Q: The target is a lipocalin-like protein from Marinigracilibium pacificum. Its site is mostly strands and adjoining loops, mixing hydrophobic side chains with many acidic ones.

Target sequence: MLKKSYFLIFACLFVFGLASCGNEEVVNSPLIGTKWIESKMVSENCDDPELNEIDDTGCSDGFCQNLTFTQSTIIHEFVENGQATVDDGPGLPYESDGTYIYADGEKFKYKIEGDKLTIYFDSKSEGDACDEYVVFVAEN

Starting minibinder, 63 residues: QRPPPFRLSPEEARILLEVLAEFGASLAGFREVQRRLVERGFGDRSVFSLYMLWKRAARRARR

Predicted starting complex, target first:
């Protein structure tokens, strides 16, 4: 009786040990506790070249966004004439798998390269033939 | 409970740009867009989603 009970517990721990080799459940760790300031918006490789555009204004024109990633939410701030205004509410729930941010029923490919975060518009939701993305710079 | 697709219909895009031209690109403007879209029977979109959709829509319309 006792042998069978502790054997099952031991087997479960061993299986969990192997399962956690690659991933610890939900992996939001690259984003958790980070804050990002909008730097530019890019449309490139468009089928219509007149749609190609780089807007590197960021916050210098008096209106932009900042994103803060908590354990489970994105806190969205607008910067208006040098003043940050947090979007009302508890923040936007999100999950991440290291490649995509899942929020608002959508997924957004992202990557972090040094102090830059790039968020791509999901190609599945793009009807246009452009590569479109927003670049943020880490606050700090 | 189902969120709307991450794509604006032509009418939604028209409302968004029209409201923001009147209110400016601001939190108050995006809240007014949100309110008017719900009034017109469109899906309820977060301000975050509206801002990101605006970045796509406004760029094509501005130039």
């Amino acid at each position: 009786m006792l042998k069978k009970s502790y054997f099952l517990i031991f087997a479960c721990l061993f299986v969990f040990g192997l399962a956690s080799c690659g991933n610890e459940e939900v992996v939001n760790s690259p984003l958790i506790g980070t804050k990002w300031i909008e730097s530019k918006m890019v449309s490139e490789n468009c089928d219509d070249p007149e749609l190609n555009e780089i807007d590197d204004t960021g916050c210098s024109d008096g209106f932009c966004q900042n994103l803060t990633f908590t354990q489970s939410t994105i806190i969205h701030e607008f910067v208006e004439n040098g003043q940050a205004t947090v979007d009302d509410g508890p923040g936007l729930p999100y999950e991440s798998d290291g490649t995509y941010i899942y929020a608002d029923g959508e997924k957004f490919k992202y990557k972090i390269e040094g102090d830059k975060l790039t968020i791509y518009f999901d190609s599945k939701s793009e009807g246009d033939a452009c590569d479109e993305y927003v670049v943020f710079v880490a606050e700090n | 409970q189902r969120p709307p697709p991450f794509r604006l219909s032509p009418e939604e895009a028209r409302i968004l740009l029209e409201v923001l031209a009147e209110f400016g690109a601001s939190l108050a403007g995006f809240r007014e867009v949100q309110r008017r879209l719900v009034e017109r029977g469109f899906g309820d979109r977060s301000v975050f989603s509206l801002y990101m959709l605006w970045k796509r829509a406004a760029r094509r319309a501005r130039r």

How do they meet?

A: The binder lays helix 3 across the strands, helped by helix 2 and its N-terminal loop. All structures and binding effects here are computed, not measured.

Q: Each step is made on the current lead and compared with it. Is binding up, down or flat after the substitution R63L?

A: Predicted flat, so the starting design stays. The binder's terminal Arg63 forms a salt bridge with target Glu53, while leucine finds no lasting partner. That bridge seems dispensable.

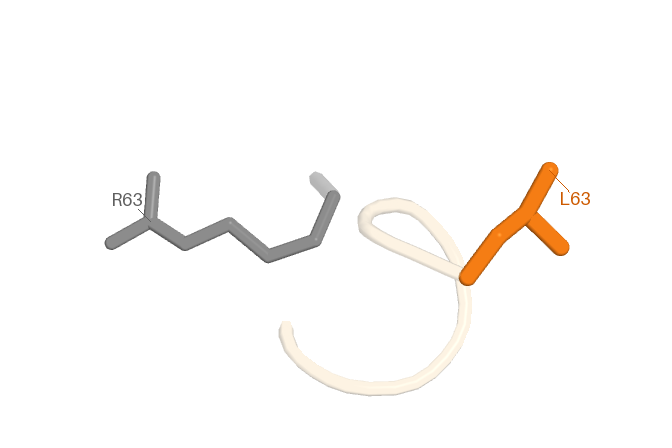
R63L, with the old binder laid onto the new pose, the old side chain gray and the new orange; target residues, blue elsewhere, are too distant to draw. In every panel, a dashed line is a polar contact in that particular model; the text counts only contacts that most of the models share.

Q: Evaluate R56F: better binder, worse binder or equivalent?

A: Equivalent in the model, and not kept. In helix 3, binder Arg56 touches target Phe121 and pairs with Glu132. Phenylalanine touches both, plus target Met41, Tyr133 and Val134. The extra packing may offset the lost salt bridge.

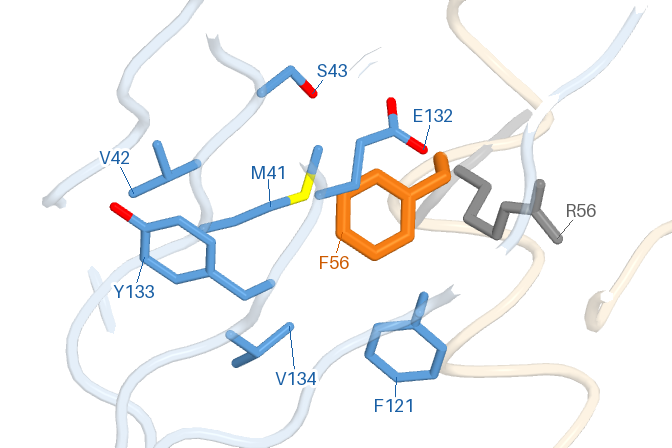
R56F beside target Met41, Phe121, Glu132 and Val134.

Q: Does W54F strengthen binding?

A: No, predicted binding stays about the same, and tryptophan remains. Trp54 in helix 3 rests against target Phe63, a contact the smaller ring fails to hold. Elsewhere, binder Arg7 gains a salt bridge to target Asp128.

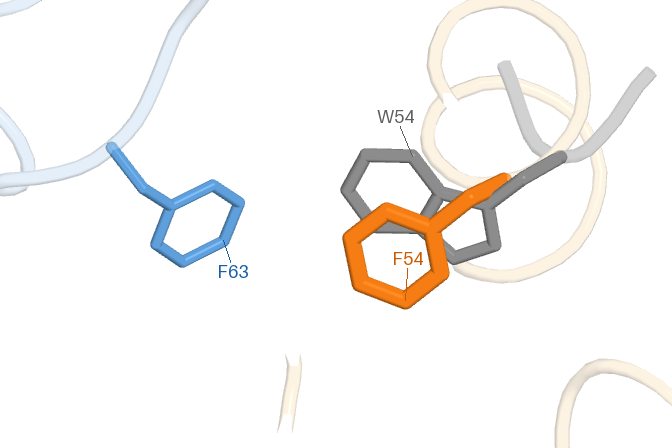
W54F beside target Phe63.

Q: Does F48T make the binder stickier?

A: No, it is predicted to be less sticky and is dropped. Phe48 in helix 3 nestles among target Leu67, His76, Leu92 and Phe108. The variant cannot be placed reliably, but small, polar threonine probably underfills this largely hydrophobic pocket.

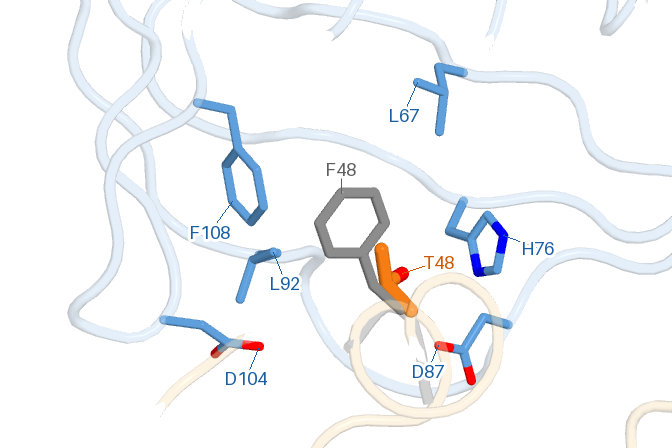
F48T laid onto the earlier pose, among target Leu67, His76, Leu92 and Phe108.

Q: What is the impact of S49Y on binding strength?

A: Computed strength is essentially unaffected, so serine stays. This helix 3 position trades a hydrogen bond to target Asp104 for contact with Phe121. The binder shifts, with gains and losses elsewhere that may cancel.

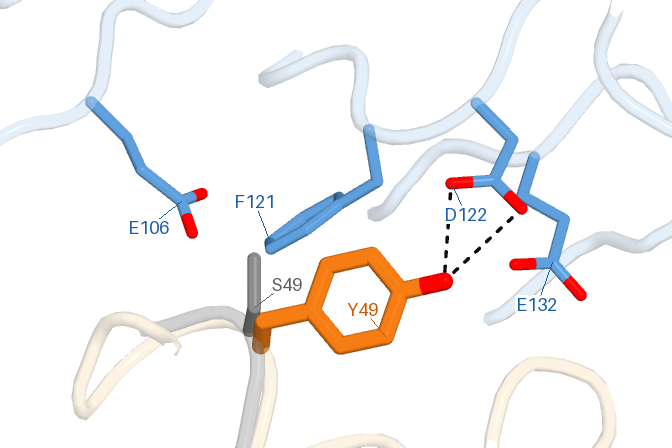
S49Y near target Glu106 and Phe121, with the old binder laid onto the new pose.

Q: How does V47L alter the interaction?

A: The predicted interaction is enhanced, making this the current lead. Early in helix 3, both side chains touch target Phe78 and Asp87. Binder Leu27 gains contact with target Thr85, while binder Trp54 and Arg63 lose contacts. These changes do not clearly explain the gain.

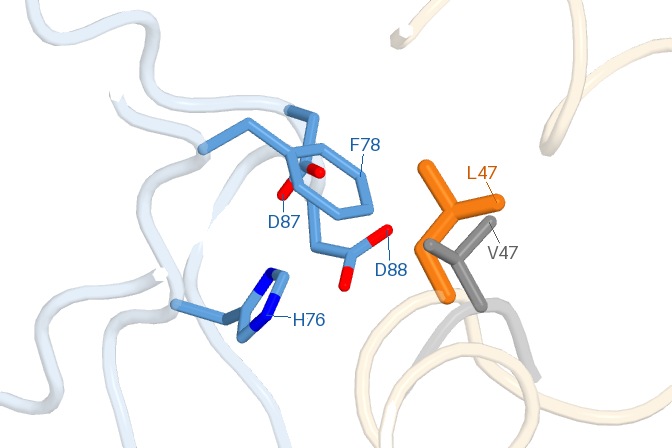
V47L beside target His76, Phe78, Asp87 and Asp88.

Q: Up, down or flat after F30D?

A: Predicted binding is sharply down, so Phe30 stays. From the binder's helix 2, this ring lies against target Phe63 and Phe78. With aspartate, no dependable arrangement of the complex emerges. A negative charge likely suits neither that aromatic patch nor the nearby target Asp87.

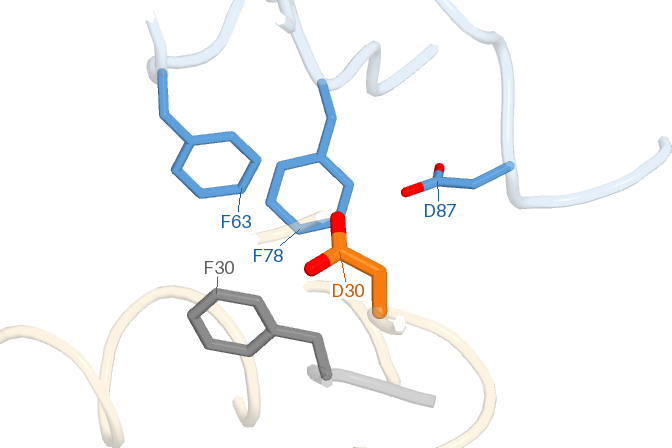
F30D laid onto the earlier pose, beside target Phe63, Phe78 and Asp87.

Q: Is R56Q better, worse or equivalent?

A: A better binder by prediction, and Gln56 joins Leu47 in the current lead. Arg56, by now paired with target Asp122, gives way to a glutamine that hydrogen-bonds to target Glu132 and still touches Phe121. A shorter, neutral polar side chain may fit better here.

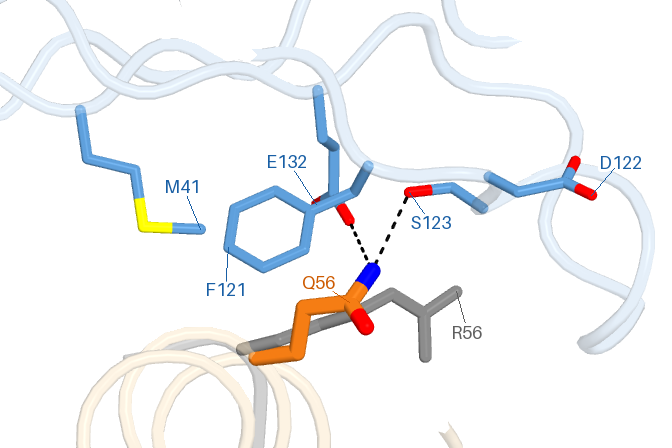
R56Q beside target Phe121, Asp122 and Glu132.

Q: Does F48K strengthen binding?

A: No, modelled binding gets far weaker, so Phe48 stays. The variant has no trustworthy placement. Lysine would replace the ring with a charge beside target Leu67, Leu92 and Phe108, where burial is probably costly. Together with threonine, this suggests the pocket needs nonpolar bulk.

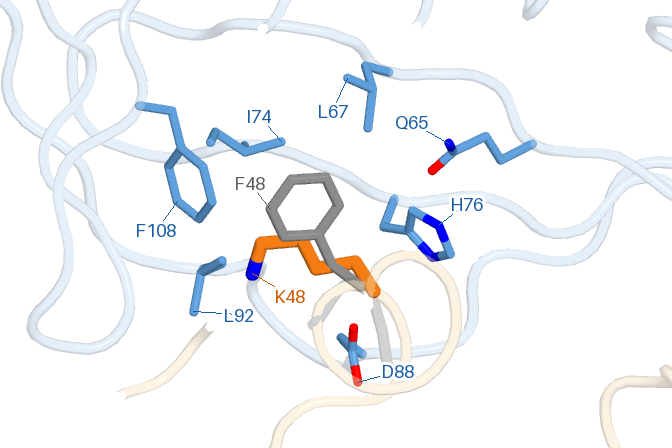
F48K laid onto the earlier pose, among target Leu67, His76, Leu92 and Phe108.

Q: Does Q56Y make the binder stickier?

A: No, it is expected to be less sticky, and glutamine is retained. Tyrosine still touches target Phe121 and reaches Ser123 and Glu126, but gives up the hydrogen bond to Glu132. Binder Arg63 also loses its hold on target Ser43, Leu51 and Glu132. Neither ring tried at position 56 helps, so a compact polar contact may matter more than added surface.

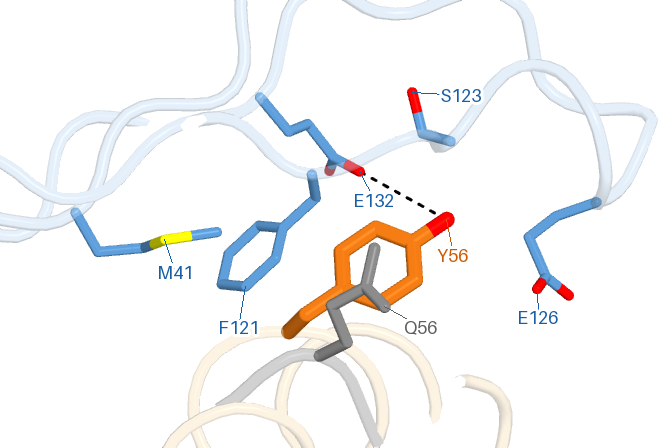
Q56Y beside target Phe121, Ser123, Glu126 and Glu132.

Q: What does Y51I do to binding strength?

A: Predicted strength decreases, and the substitution is set aside. In helix 3, Tyr51 hydrogen-bonds to target Glu38 and lies against Glu38, Phe63, Cys64, Gln65 and Phe78. Isoleucine keeps Phe63, Gln65 and Phe78 but loses Glu38 and Cys64. The short, branched side chain probably cannot span this surface, and it has no hydroxyl to offer.

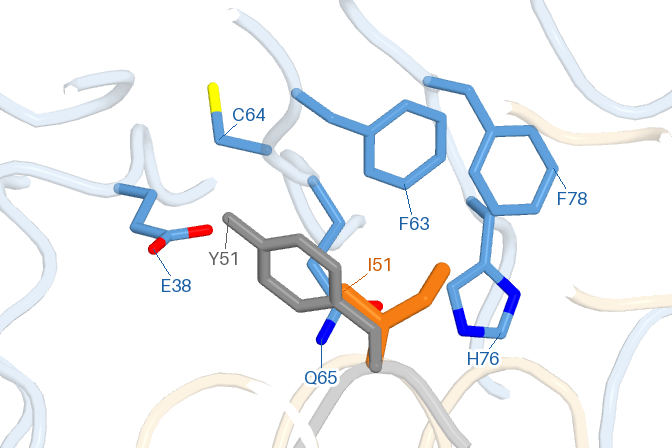
Y51I among target Glu38, Phe63, Cys64, Gln65 and Phe78.

Q: How does A25K alter the interaction?

A: It leaves the computed interaction about the same, so alanine stays. Ala25, in the loop before the binder's helix 2, touches target Phe63. Lysine keeps that contact and adds a salt bridge to target Asp61. Such bridges often bring little when water competes for both charges, which may be the case here.

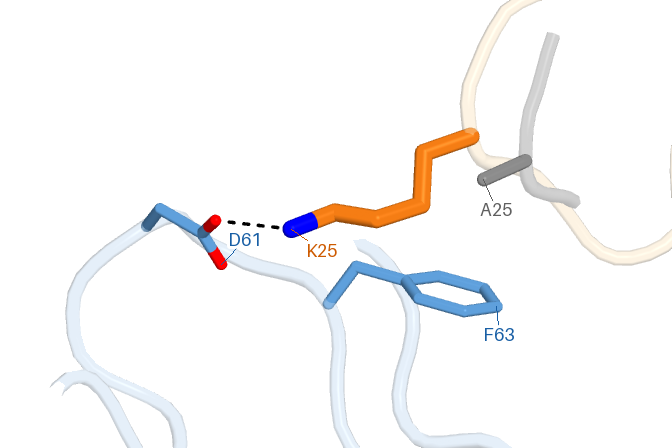
A25K beside target Asp61 and Phe63.

Q: Is binding up, down or flat after Y51Q?

A: Far down in the prediction, and Tyr51 remains. Glutamine preserves the hydrogen bond to target Glu38 and touches Phe63, Gln65 and Phe78, but loses the tyrosine's packing against Glu38 and Cys64. The hydrogen bond alone therefore seems insufficient. Both replacements lack the aromatic ring, though the contacts do not show why glutamine costs more than isoleucine.

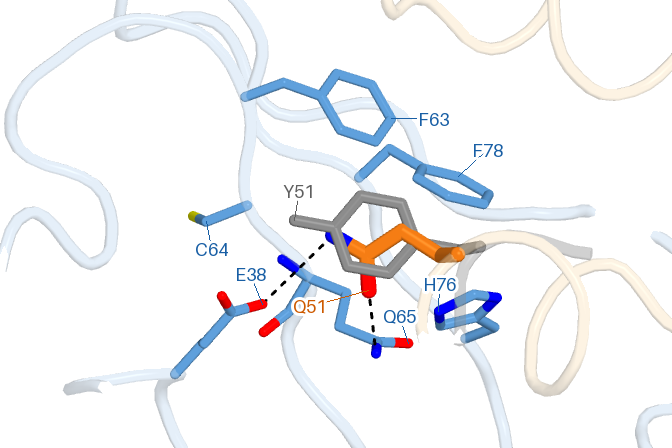
Y51Q among target Glu38, Phe63, Cys64, Gln65 and Phe78.

Q: Evaluate P4R: better, worse or equivalent?

A: A far better binder in the model, and it becomes the current lead. In the binder's N-terminal loop, Pro4 only grazes target Asp104. Arginine forms salt bridges with target Asp104 and Glu106 and hydrogen-bonds to the Asp104 backbone, while its own backbone bonds to that of target Gly105. Binder Ser49 also switches its hydrogen bond from Asp104 to Glu106. The positive charge likely complements this acidic stretch, and removing proline may free the backbone to pair with it.

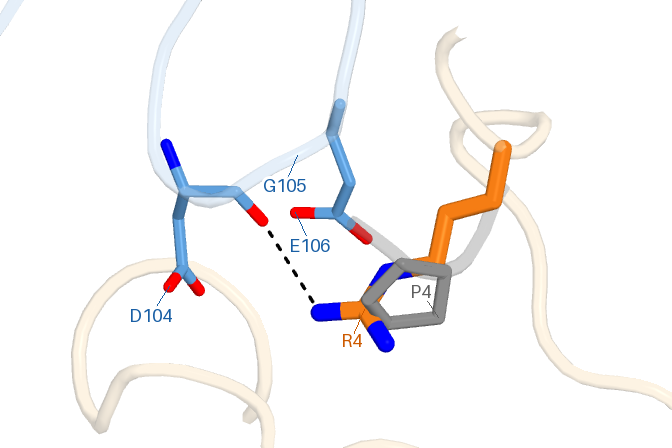
P4R beside target Asp104, Gly105 and Glu106, with the old binder laid onto the new pose.

Q: Does F6H strengthen binding?

A: No, predicted binding gets much weaker, so Phe6 stays. In the same binder loop, it rests against target Glu106, Phe108 and Phe121. Histidine hydrogen-bonds to target Glu106 and the Lys107 backbone but leaves both aromatic partners, and binder Pro3 and Arg4 lose packing too. The new polar contacts apparently cannot replace the hydrophobic ones.

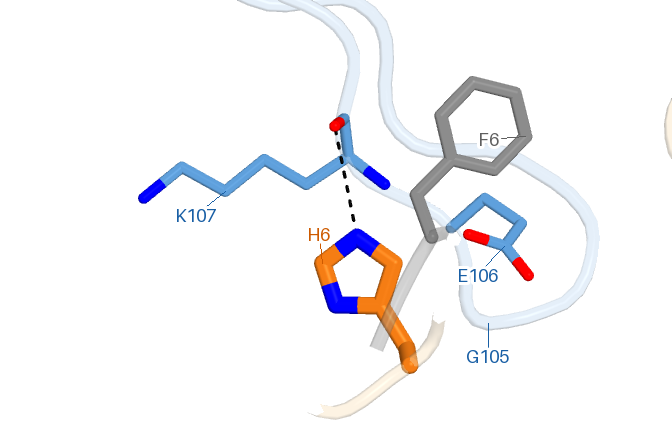
F6H near target Gly105, Glu106 and Lys107, with the old binder laid onto the new pose.

Q: Does R59Y make the binder stickier?

A: No, it is computed to be far less sticky and is not kept. Late in helix 3, Arg59 touches target Met41, hydrogen-bonds to Ser43 and the Glu53 backbone, and forms a salt bridge with Glu53. Tyrosine lies against target Met41, Ser43, Glu53 and Asp55 and bonds to the backbones of Met41 and Asp55. Losing the positive charge beside these acidic residues is the likely cost.

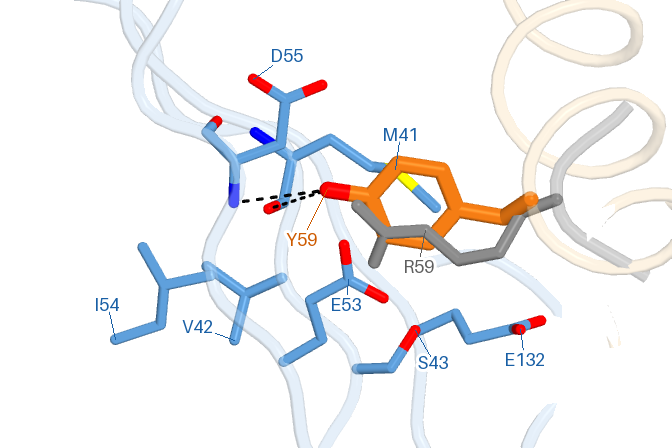
R59Y beside target Met41, Ser43, Glu53 and Asp55.

Q: Which design comes out best overall?

A: The one carrying V47L, R56Q and P4R. It is predicted to bind far better than the starting design, and its interface is modelled with confidence.

Final sequence: QRPRPFRLSPEEARILLEVLAEFGASLAGFREVQRRLVERGFGDRSLFSLYMLWKQAARRARR

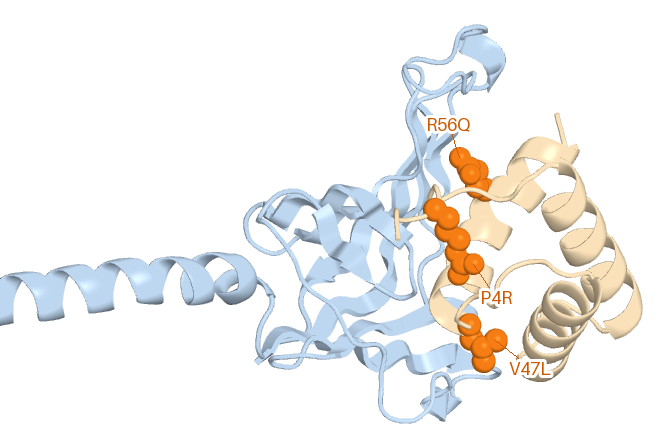
The whole final complex, with the target pale blue, the binder pale orange and the changed side chains Arg4, Leu47 and Gln56 as orange spheres.

Q: What does this target want from a binder?

A: The predictions favor aromatic anchors on its hydrophobic patches. Binder Phe48 fills the pocket formed by target Leu67, His76, Leu92 and Phe108. Binder Tyr51 spans target Phe63 and Phe78 while bonding to Glu38. Binder Phe30 meets target Phe78, and binder Phe6 covers target Phe108 and Phe121.

Around these, they favor well-placed positive charges: binder Arg4 at target Asp104 and Glu106, and binder Arg59 at target Glu53. They also prefer leucine to valine at position 47, and glutamine at 56. Not every contact counts, since the substitutions tried at 25, 49, 54 and 63 leave predicted binding about the same.

They argue against polar or charged replacements for the phenylalanines at 6, 30 and 48, against removing the ring at 51, and against tyrosine at 56 or 59, even where it makes new contacts.